The target was the Sporulation initiation factor Spo0A C-terminal domain-containing protein from Eubacteriales.

Target sequence: MKIYFLVPEDELPQDQFDRKALDIEALLRRLGVTRKLTGFQYVCYMVNQVVEDPSRLSLITKRLYPETARHFHTTRDSIELATRNVIRAVWGQADHRLLDHIAGIHLEKRPSNCEFIDILSSFLSRPQEDKEISSEDK

Starting binder sequence: NDYQDYLELPEDNPENRKRSMKWVGRRRMHLYRQYIRMFRHDSRRKAKYMRKYKQERRLLRALQ

In silico complex, binder last:
């Protein structure tokens, strides 16, 4: 039996999920992450980069981390550590229902940096079922 | 000058990277299967996600 992984555009607050332009900052805030964490901005940047090109994740140490470190004038060690701290903050919440929903599966373990970035970037890149149909029918 | 320099970050360890990328690939393929079904009557989008599915399947097989 196949679990009906959510196509969540219609099951969550509509104003944020109908458009591909959902703000990654709003998503992180809903996950319980504050701007006080240095990694907040790093994760936003990296998620947007993977939205543009999902293959960047296979090159996380050779491309994504170095490019992010260059953008923020820091080191790839700092990028990696700050990202882990964001994930710990998300995972330390009382429950992970929202993160599981975004991932489309039940998460048994705290995700790695790579897995977390993929979860968020995939969610922000998801297609909208009625988008092309409704725009033509006006 | 020791061989300790090979593992500076968790993702510098090939086994950690491989495990995470296998997980990513399986999840992306699952999502693309859902999108193919969602757009089964939209040949342009269906073809798009079929290509993405096949690409991820190829990458996942290369990780084995």
């Amino acid at each position: 039996m196949k679990i009906y992984f959510l196509v969540p555009e219609d099951e969550l607050p509509q104003d944020q999920f109908d458009r591909k332009a959902l703000d990654i900052e709003a998503l992180l805030r809903r996950l319980g992450v504050t701007r006080k964490l240095t990694g907040f901005q790093y994760v936003c940047y990296m998620v947007n980069q993977v939205v543009e090109d999902p293959s960047r994740l296979s090159l996380i140490t050779k491309r994504l981390y170095p490019e992010t470190a260059r953008h923020f004038h820091t080191t790839r060690d700092s990028i990696e550590l700050a990202t882990r701290n964001v994930i710990r903050a998300v995972w330390g919440q009382a429950d992970h229902r929202l993160l599981d929903h975004i991932a489309g599966i039940h998460l048994e373990k705290r995700p790695s940096n790579c897995e977390f970035i993929d979860i968020l970037s995939s969610f922000l890149s998801r297609p909208q079922e009625d988008k092309e149909i409704s725009s033509e029918d006006k | 000058n020791d061989y300790q320099d090979y593992l500076e970050l968790p993702e510098d360890n090939p086994e950690n990277r491989k495990r995470s990328m296998k997980w990513v690939g399986r999840r992306r393929m699952h999502l693309y299967r859902q999108y193919i079904r969602m757009f089964r009557h939209d040949s342009r989008r269906k073809a798009k996600y079929m290509r993405k599915y096949k690409q991820e399947r190829r990458l996942l097989r290369a990780l084995q």

All structures and binding outcomes described here were computed, not measured.

## Mutant 1: P10S

The binder with P10S was predicted to outbind the starting design, which served as the first reference. In a binder loop, Pro10 had rested against target Glu80, whereas Ser10 formed a hydrogen bond to it. A hydroxyl probably suited the carboxylate better than a proline ring did. The binder also shifted, its Asp5 gaining salt bridges to target Arg88 and Arg110 and its Leu9 moving to target Ser112. This mutant became the reference.

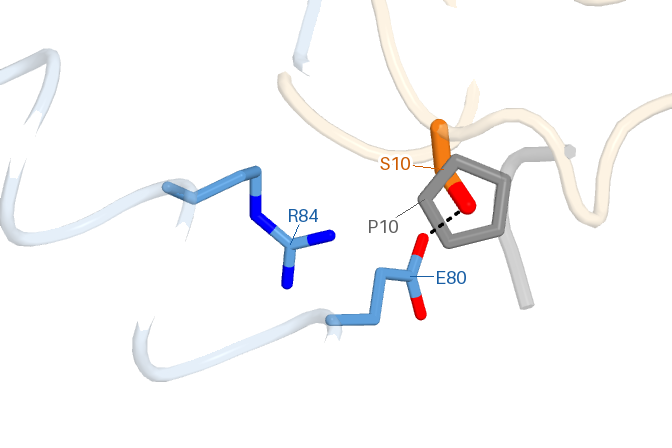
P10S, with the old side chain in gray, the new one in orange, and target Glu80 and Arg84 in blue. Throughout, dashed lines are the polar contacts of just the one model drawn; some don't hold up in repeat predictions, and the text doesn't count them.

## Mutant 2: E11D, V24I, G25Y, M50I

The predicted affinity of the mutant combining E11D, V24I, G25Y and M50I came out about even with the reference. Binder Asp11 kept the hydrogen bond to target Tyr65, and binder Ile24 met target Cys114, Glu115 and Asp118 as valine had. Binder Tyr25 only grazed target Ser58, and position 50 stayed unengaged. These mutations were not retained.

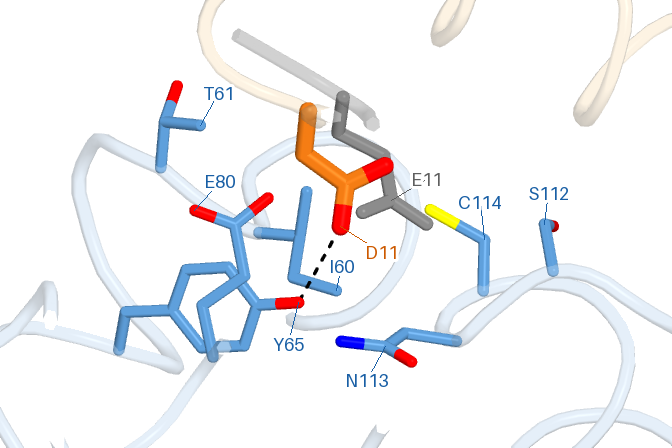
E11D, with target residues including Ile60, Tyr65 and Glu80.

## Mutant 3: S10Q, Y35A, R44H, K52W

For S10Q, Y35A, R44H and K52W together, the computed verdict was a severely impaired binder. Its position 10 lost the hydrogen bond to target Glu80, and its position 35 no longer reached target Pro127. Binder positions 44 and 52 had no lasting contacts before or after. Either loss might have mattered, as might the accompanying change of pose.

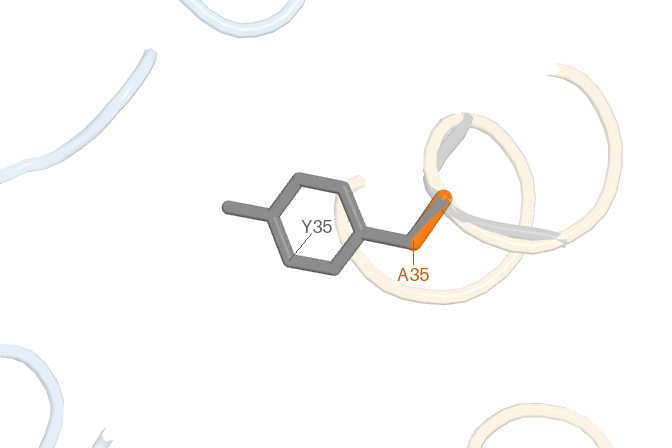
Y35A, with the old binder superimposed on the new pose and no target residue near enough to draw.

## Mutant 4: L9Y, E11D, D12Y, S20N

After L9Y, E11D, D12Y and S20N, the binder was predicted to hold the target more tightly than the reference did. In the first helix, binder Tyr9 extended the leucine's contact with target Ser112 to Arg110 and Pro111. Binder Asp12 had paired with target Arg76 but lay near the acidic Asp77 and Glu80; Tyr12 instead lay against target Thr61, Tyr65 and Glu80. Binder Asp11 and Asn20 preserved hydrogen bonds to target Tyr65 and Ser112, respectively.

Broader packing and relief of charge repulsion were plausible causes, although no single mutation could be credited. All four were carried forward in the new reference.

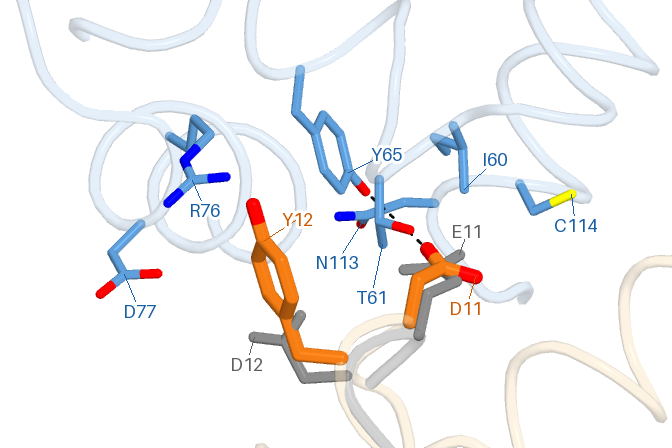
E11D and D12Y, with target residues including Ile60, Thr61, Tyr65, Arg76 and Asp77.

## Mutant 5: M21S, W23Y, R27M, M38H

With M21S, W23Y, R27M and M38H, the predicted binding outlook was strongly negative. All four sites lay in the binder's second helix. Its Met21 had contacted target Leu57, Ser58 and Cys114, its Trp23 and Arg27 had both met target Ile119, and its Met38 had touched target Glu129. The mutant could not be placed reliably, so its contacts were unknown.

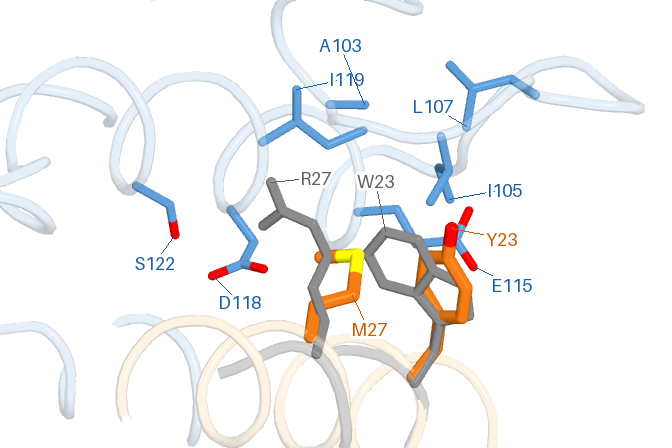
R27M and W23Y superimposed on the earlier pose, with target residues including Glu115, Asp118 and Ile119.

## Mutant 6: S10H, W23Y, R45N, K52W

On this target, S10H, W23Y, R45N and K52W amounted to a large predicted impairment. Binder His10 touched target Glu80 without the serine's hydrogen bond, and binder Tyr23 kept the tryptophan's contact with target Glu115 but lost Ile119. New packing between binder Trp52 and target Pro54 apparently did not compensate, though the individual effects were not separable.

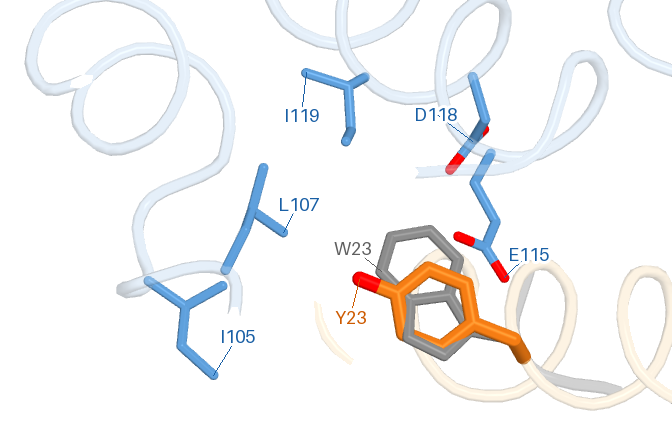
W23Y, with target Ile105, Leu107, Glu115, Asp118 and Ile119.

## Mutant 7: M50I

The binder with M50I was predicted to roughly match the reference. Neither side chain at this third-helix position engaged the target steadily, which probably explained the tolerance. Methionine was kept.

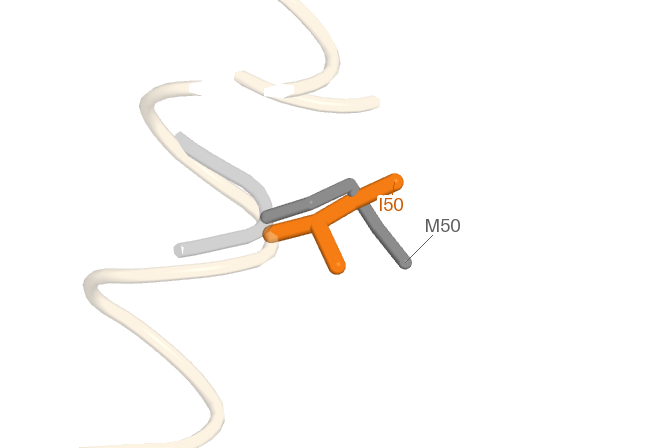
M50I, with no target residue near enough to draw.

## Mutant 8: R27E

The computed affinity of the R27E mutant came out far behind that of the reference. Binder Arg27 had formed a salt bridge with target Asp118, hydrogen-bonded to target Ser122 and the Ala103 backbone, and leaned on target Ile119. No dependable pose emerged for the mutant. Glutamate presumably could not replace those hydrogen bonds and would have brought negative charge toward the aspartate.

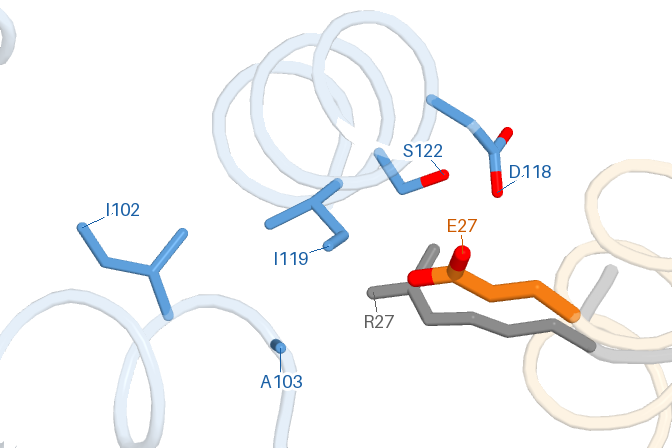
R27E superimposed on the earlier pose, with target residues including Ala103, Asp118 and Ser122.

## Mutant 9: N20D

The predicted verdict on N20D was an impaired binder. In the second helix, binder Asp20 retained the asparagine's hydrogen bond to target Ser112 and its contact with Cys114, but placed a negative charge near target Glu115, and the pose moved. Because the two side chains are so alike in shape, repulsion was the likely cause.

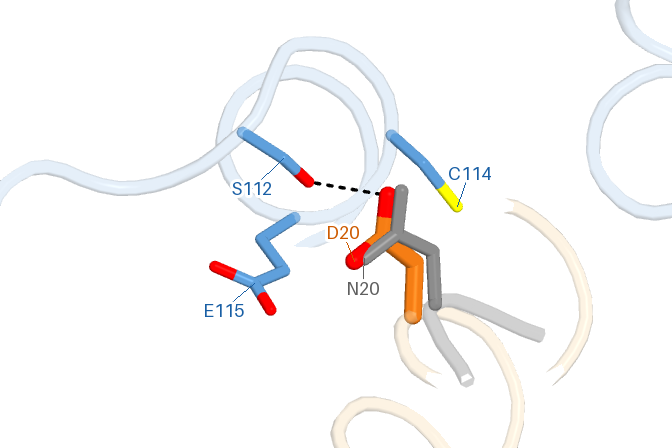
N20D, with target Ser112, Cys114 and Glu115.

## Mutant 10: W23K

After W23K, the binder was expected to hold the target far more loosely than the reference did. Binder Trp23 had lain against target Glu115 and Ile119, while Lys23 only brushed the glutamate in a shifted pose. A complementary charge seemed a poor substitute for the broad indole surface.

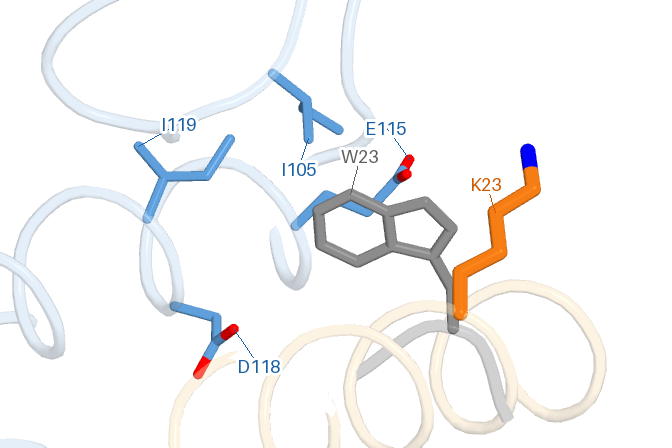
W23K, with target Ile105, Glu115, Asp118 and Ile119.

## Mutant 11: R27V

The modelled binding outlook for R27V was sharply negative. Binder Val27 made only glancing contact with target Asp118, and the arginine's salt bridge and hydrogen bonds were gone. Since valine introduced no charge, losing those interactions appeared costly even without repulsion.

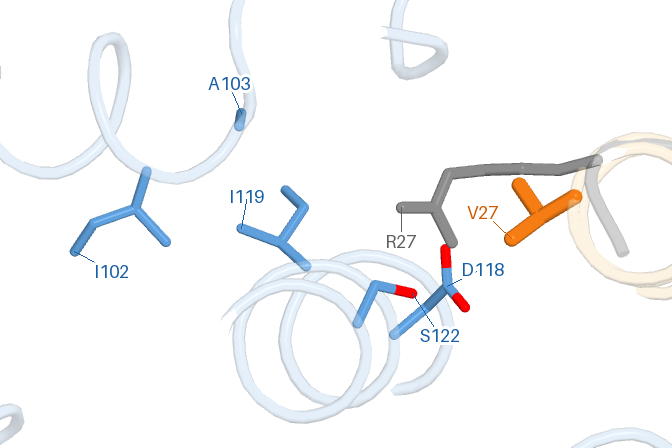
R27V, with target Ile102, Ala103, Asp118, Ile119 and Ser122.

## Mutant 12: R27K

Against this target, R27K was a large predicted impairment. Binder Lys27 kept the positive charge, yet scarcely met target Asp118 and did not reproduce the hydrogen bonds to target Ala103 and Ser122. The site probably depended on the reach and geometry of arginine's guanidinium group, which can bond to several partners at once.

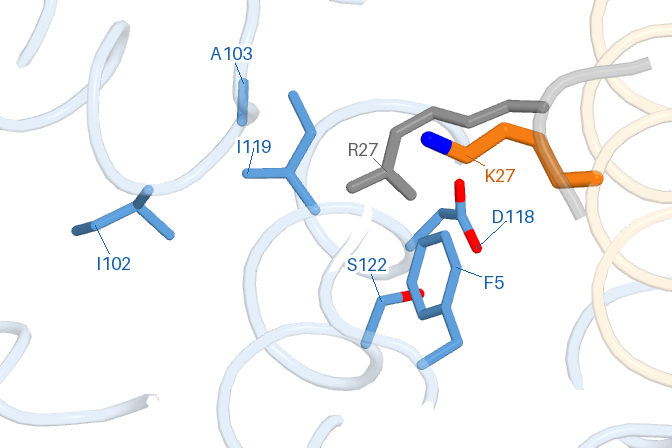
R27K, with target residues including Ala103, Asp118, Ile119 and Ser122.

## Mutant 13: L59K

The binder with L59K was predicted to underperform the reference. Both side chains at this third-helix position merely skimmed target Ser58, so local contacts did not explain the result. Elsewhere, binder Arg27 lost its hydrogen bond to target Ser122 and binder Arg19 approached the like-charged target Lys109, suggesting an indirect effect.

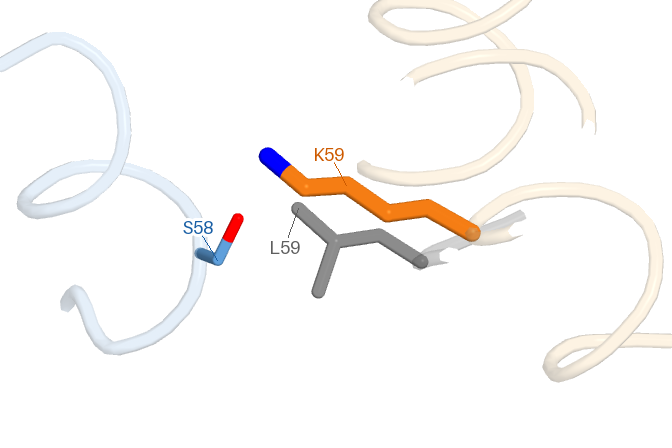
L59K, with target Ser58.

## Mutant 14: Y9L, R27I, R28F, R45H

With Y9L, R27I, R28F and R45H, predicted affinity fell far behind the reference. No trustworthy pose was obtained. Binder Arg27 and Arg28 had both formed salt bridges with target Asp118, and the latter had also hydrogen-bonded to the backbone of target Pro54. The earlier single mutants suggested that losing Arg27 could have sufficed, leaving the cost of the other mutations unresolved.

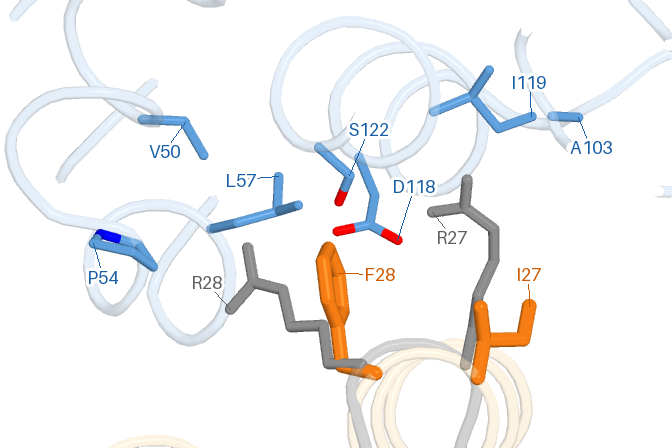
R27I and R28F superimposed on the earlier pose, with target residues including Pro54, Asp118 and Ser122.

## Mutant 15: R17M, L31V, Y35F, R45Q

For R17M, L31V, Y35F and R45Q, the computed verdict was a much poorer binder. Its Met17 settled against target Ile60, while its positions 31 and 45 contributed little contact before or after. Binder Phe35 met target Arg126 where tyrosine had met Pro127, and binder Phe39 also left that proline. Disturbed packing there might have contributed, but the contacts did not single out a cause.

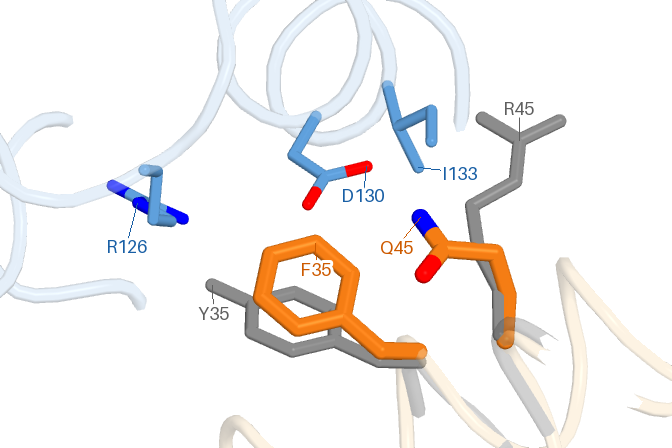
Y35F and R45Q, with the old binder superimposed on the new pose beside target Arg126, Asp130 and Ile133.

## Mutant 16: R27Y

After R27Y, the binder's predicted grip was far looser than that of the reference. Its position on the target was too uncertain to assign contacts. Although large and able to hydrogen-bond, a neutral tyrosine presumably could not replace the arginine's pairing with target Asp118.

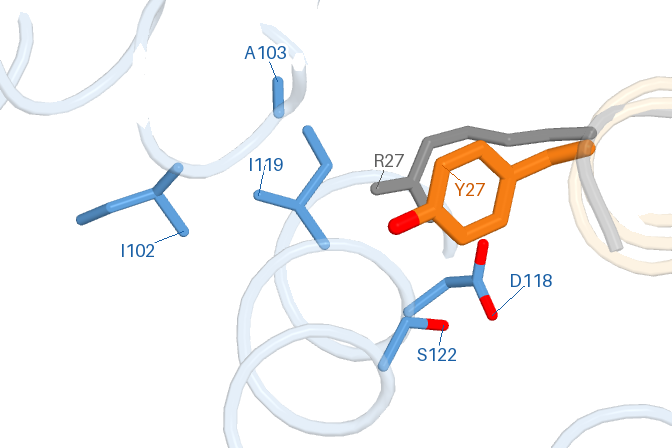
R27Y superimposed on the earlier pose, with target residues including Ala103, Asp118 and Ser122.

## Mutant 17: Y35F

For Y35F alone, the predicted binding outlook was negative. In the second helix, binder Tyr35 had rested on target Pro127, but Phe35 found no stable partner. The pose shifted, and binder Met21 and Val24 both left target Leu57. The hydroxyl thus seemed to matter, although no hydrogen bond to the target explained why. The penalty was smaller than in mutant 15, implying that the other mutations there had added to it.

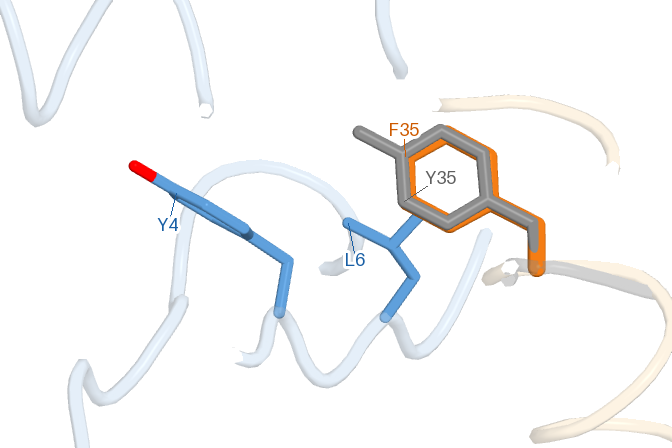
Y35F, with the old binder superimposed on the new pose beside target Tyr4 and Leu6.

## Mutant 18: Y49V

On this target, Y49V was a predicted impairment. Binder Tyr49 had reached from the third helix to target Pro127, and valine, probably too short, made no lasting contact. The hydrogen bond between binder Arg27 and target Ser122 also disappeared.

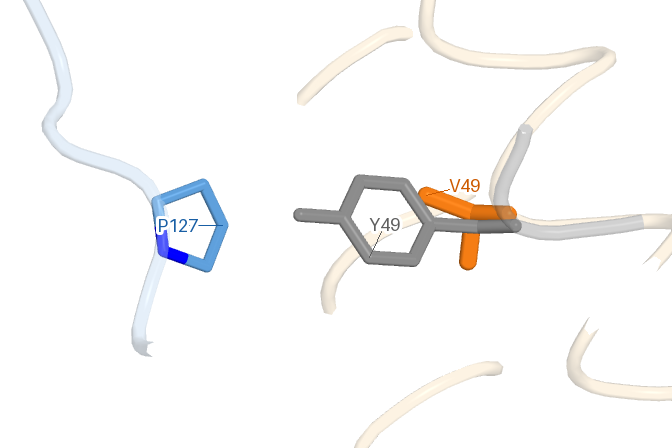
Y49V, with target Pro127.

## Mutant 19: W23N

The binder with W23N was predicted to underperform the reference by a wide margin. Its Asn23 lost the contacts with target Glu115 and Ile119, and the pose moved. As with lysine, and possibly tyrosine, the replacement seemed to offer too little nonpolar surface.

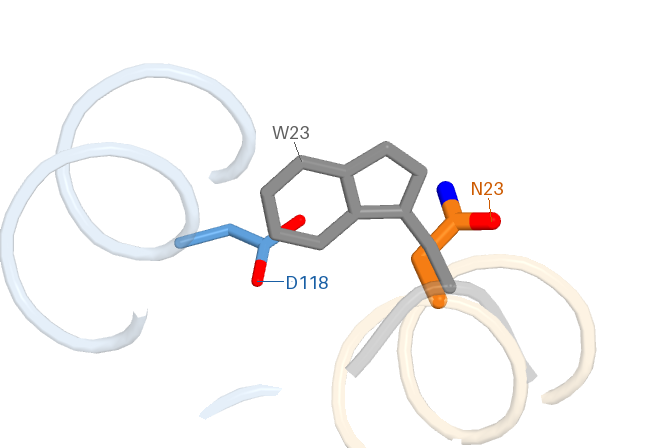
W23N, with the old binder superimposed on the new pose beside target Asp118.

## The resulting design

Mutant 4 was the best design overall. It carried L9Y, P10S, E11D, D12Y and S20N, had a confidently modelled interface, and was predicted to bind far better than the starting design.

Final binder sequence: NDYQDYLEYSDYNPENRKRNMKWVGRRRMHLYRQYIRMFRHDSRRKAKYMRKYKQERRLLRALQ

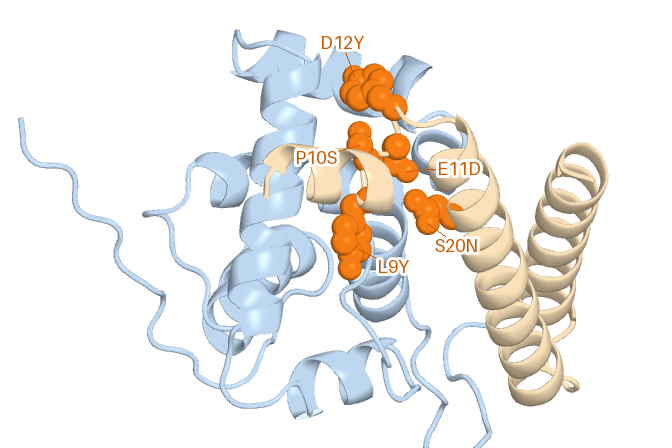
The final complex, with the target in pale blue, the binder in pale orange, and side chains that differ from the start as orange spheres.

The predictions most clearly favored two residues in the binder's second helix: arginine at 27, engaging target Ala103, Asp118, Ile119 and Ser122, and tryptophan at 23, covering target Glu115 and Ile119. Every mutant that replaced either fared far worse, even R27K. At binder position 20, they favored a neutral hydrogen-bonding side chain facing target Ser112. Binder Met21 and Val24 supplied nonpolar packing on target Leu57 and Cys114, and binder Arg28 paired with target Asp118, though none of these three was tested alone.

Toward the binder's amino terminus, the predictions favored serine at 10, hydrogen-bonded to target Glu80. Tyrosines at binder positions 9 and 12 and aspartate at 11 were supported only as part of a group, and the unvaried binder Asp5 paired with target Arg84, Arg88 and Arg110. Around target Pro127, the favored arrangement was binder Tyr35 and Tyr49, accompanied by Phe39. Binder position 50 tolerated isoleucine, whereas 59 did better with leucine than lysine. Overall, the predictions favored leaving the binder's Arg27 and Trp23 intact, avoiding an acidic side chain beside target Glu115, and not trimming the tyrosines that met target Pro127.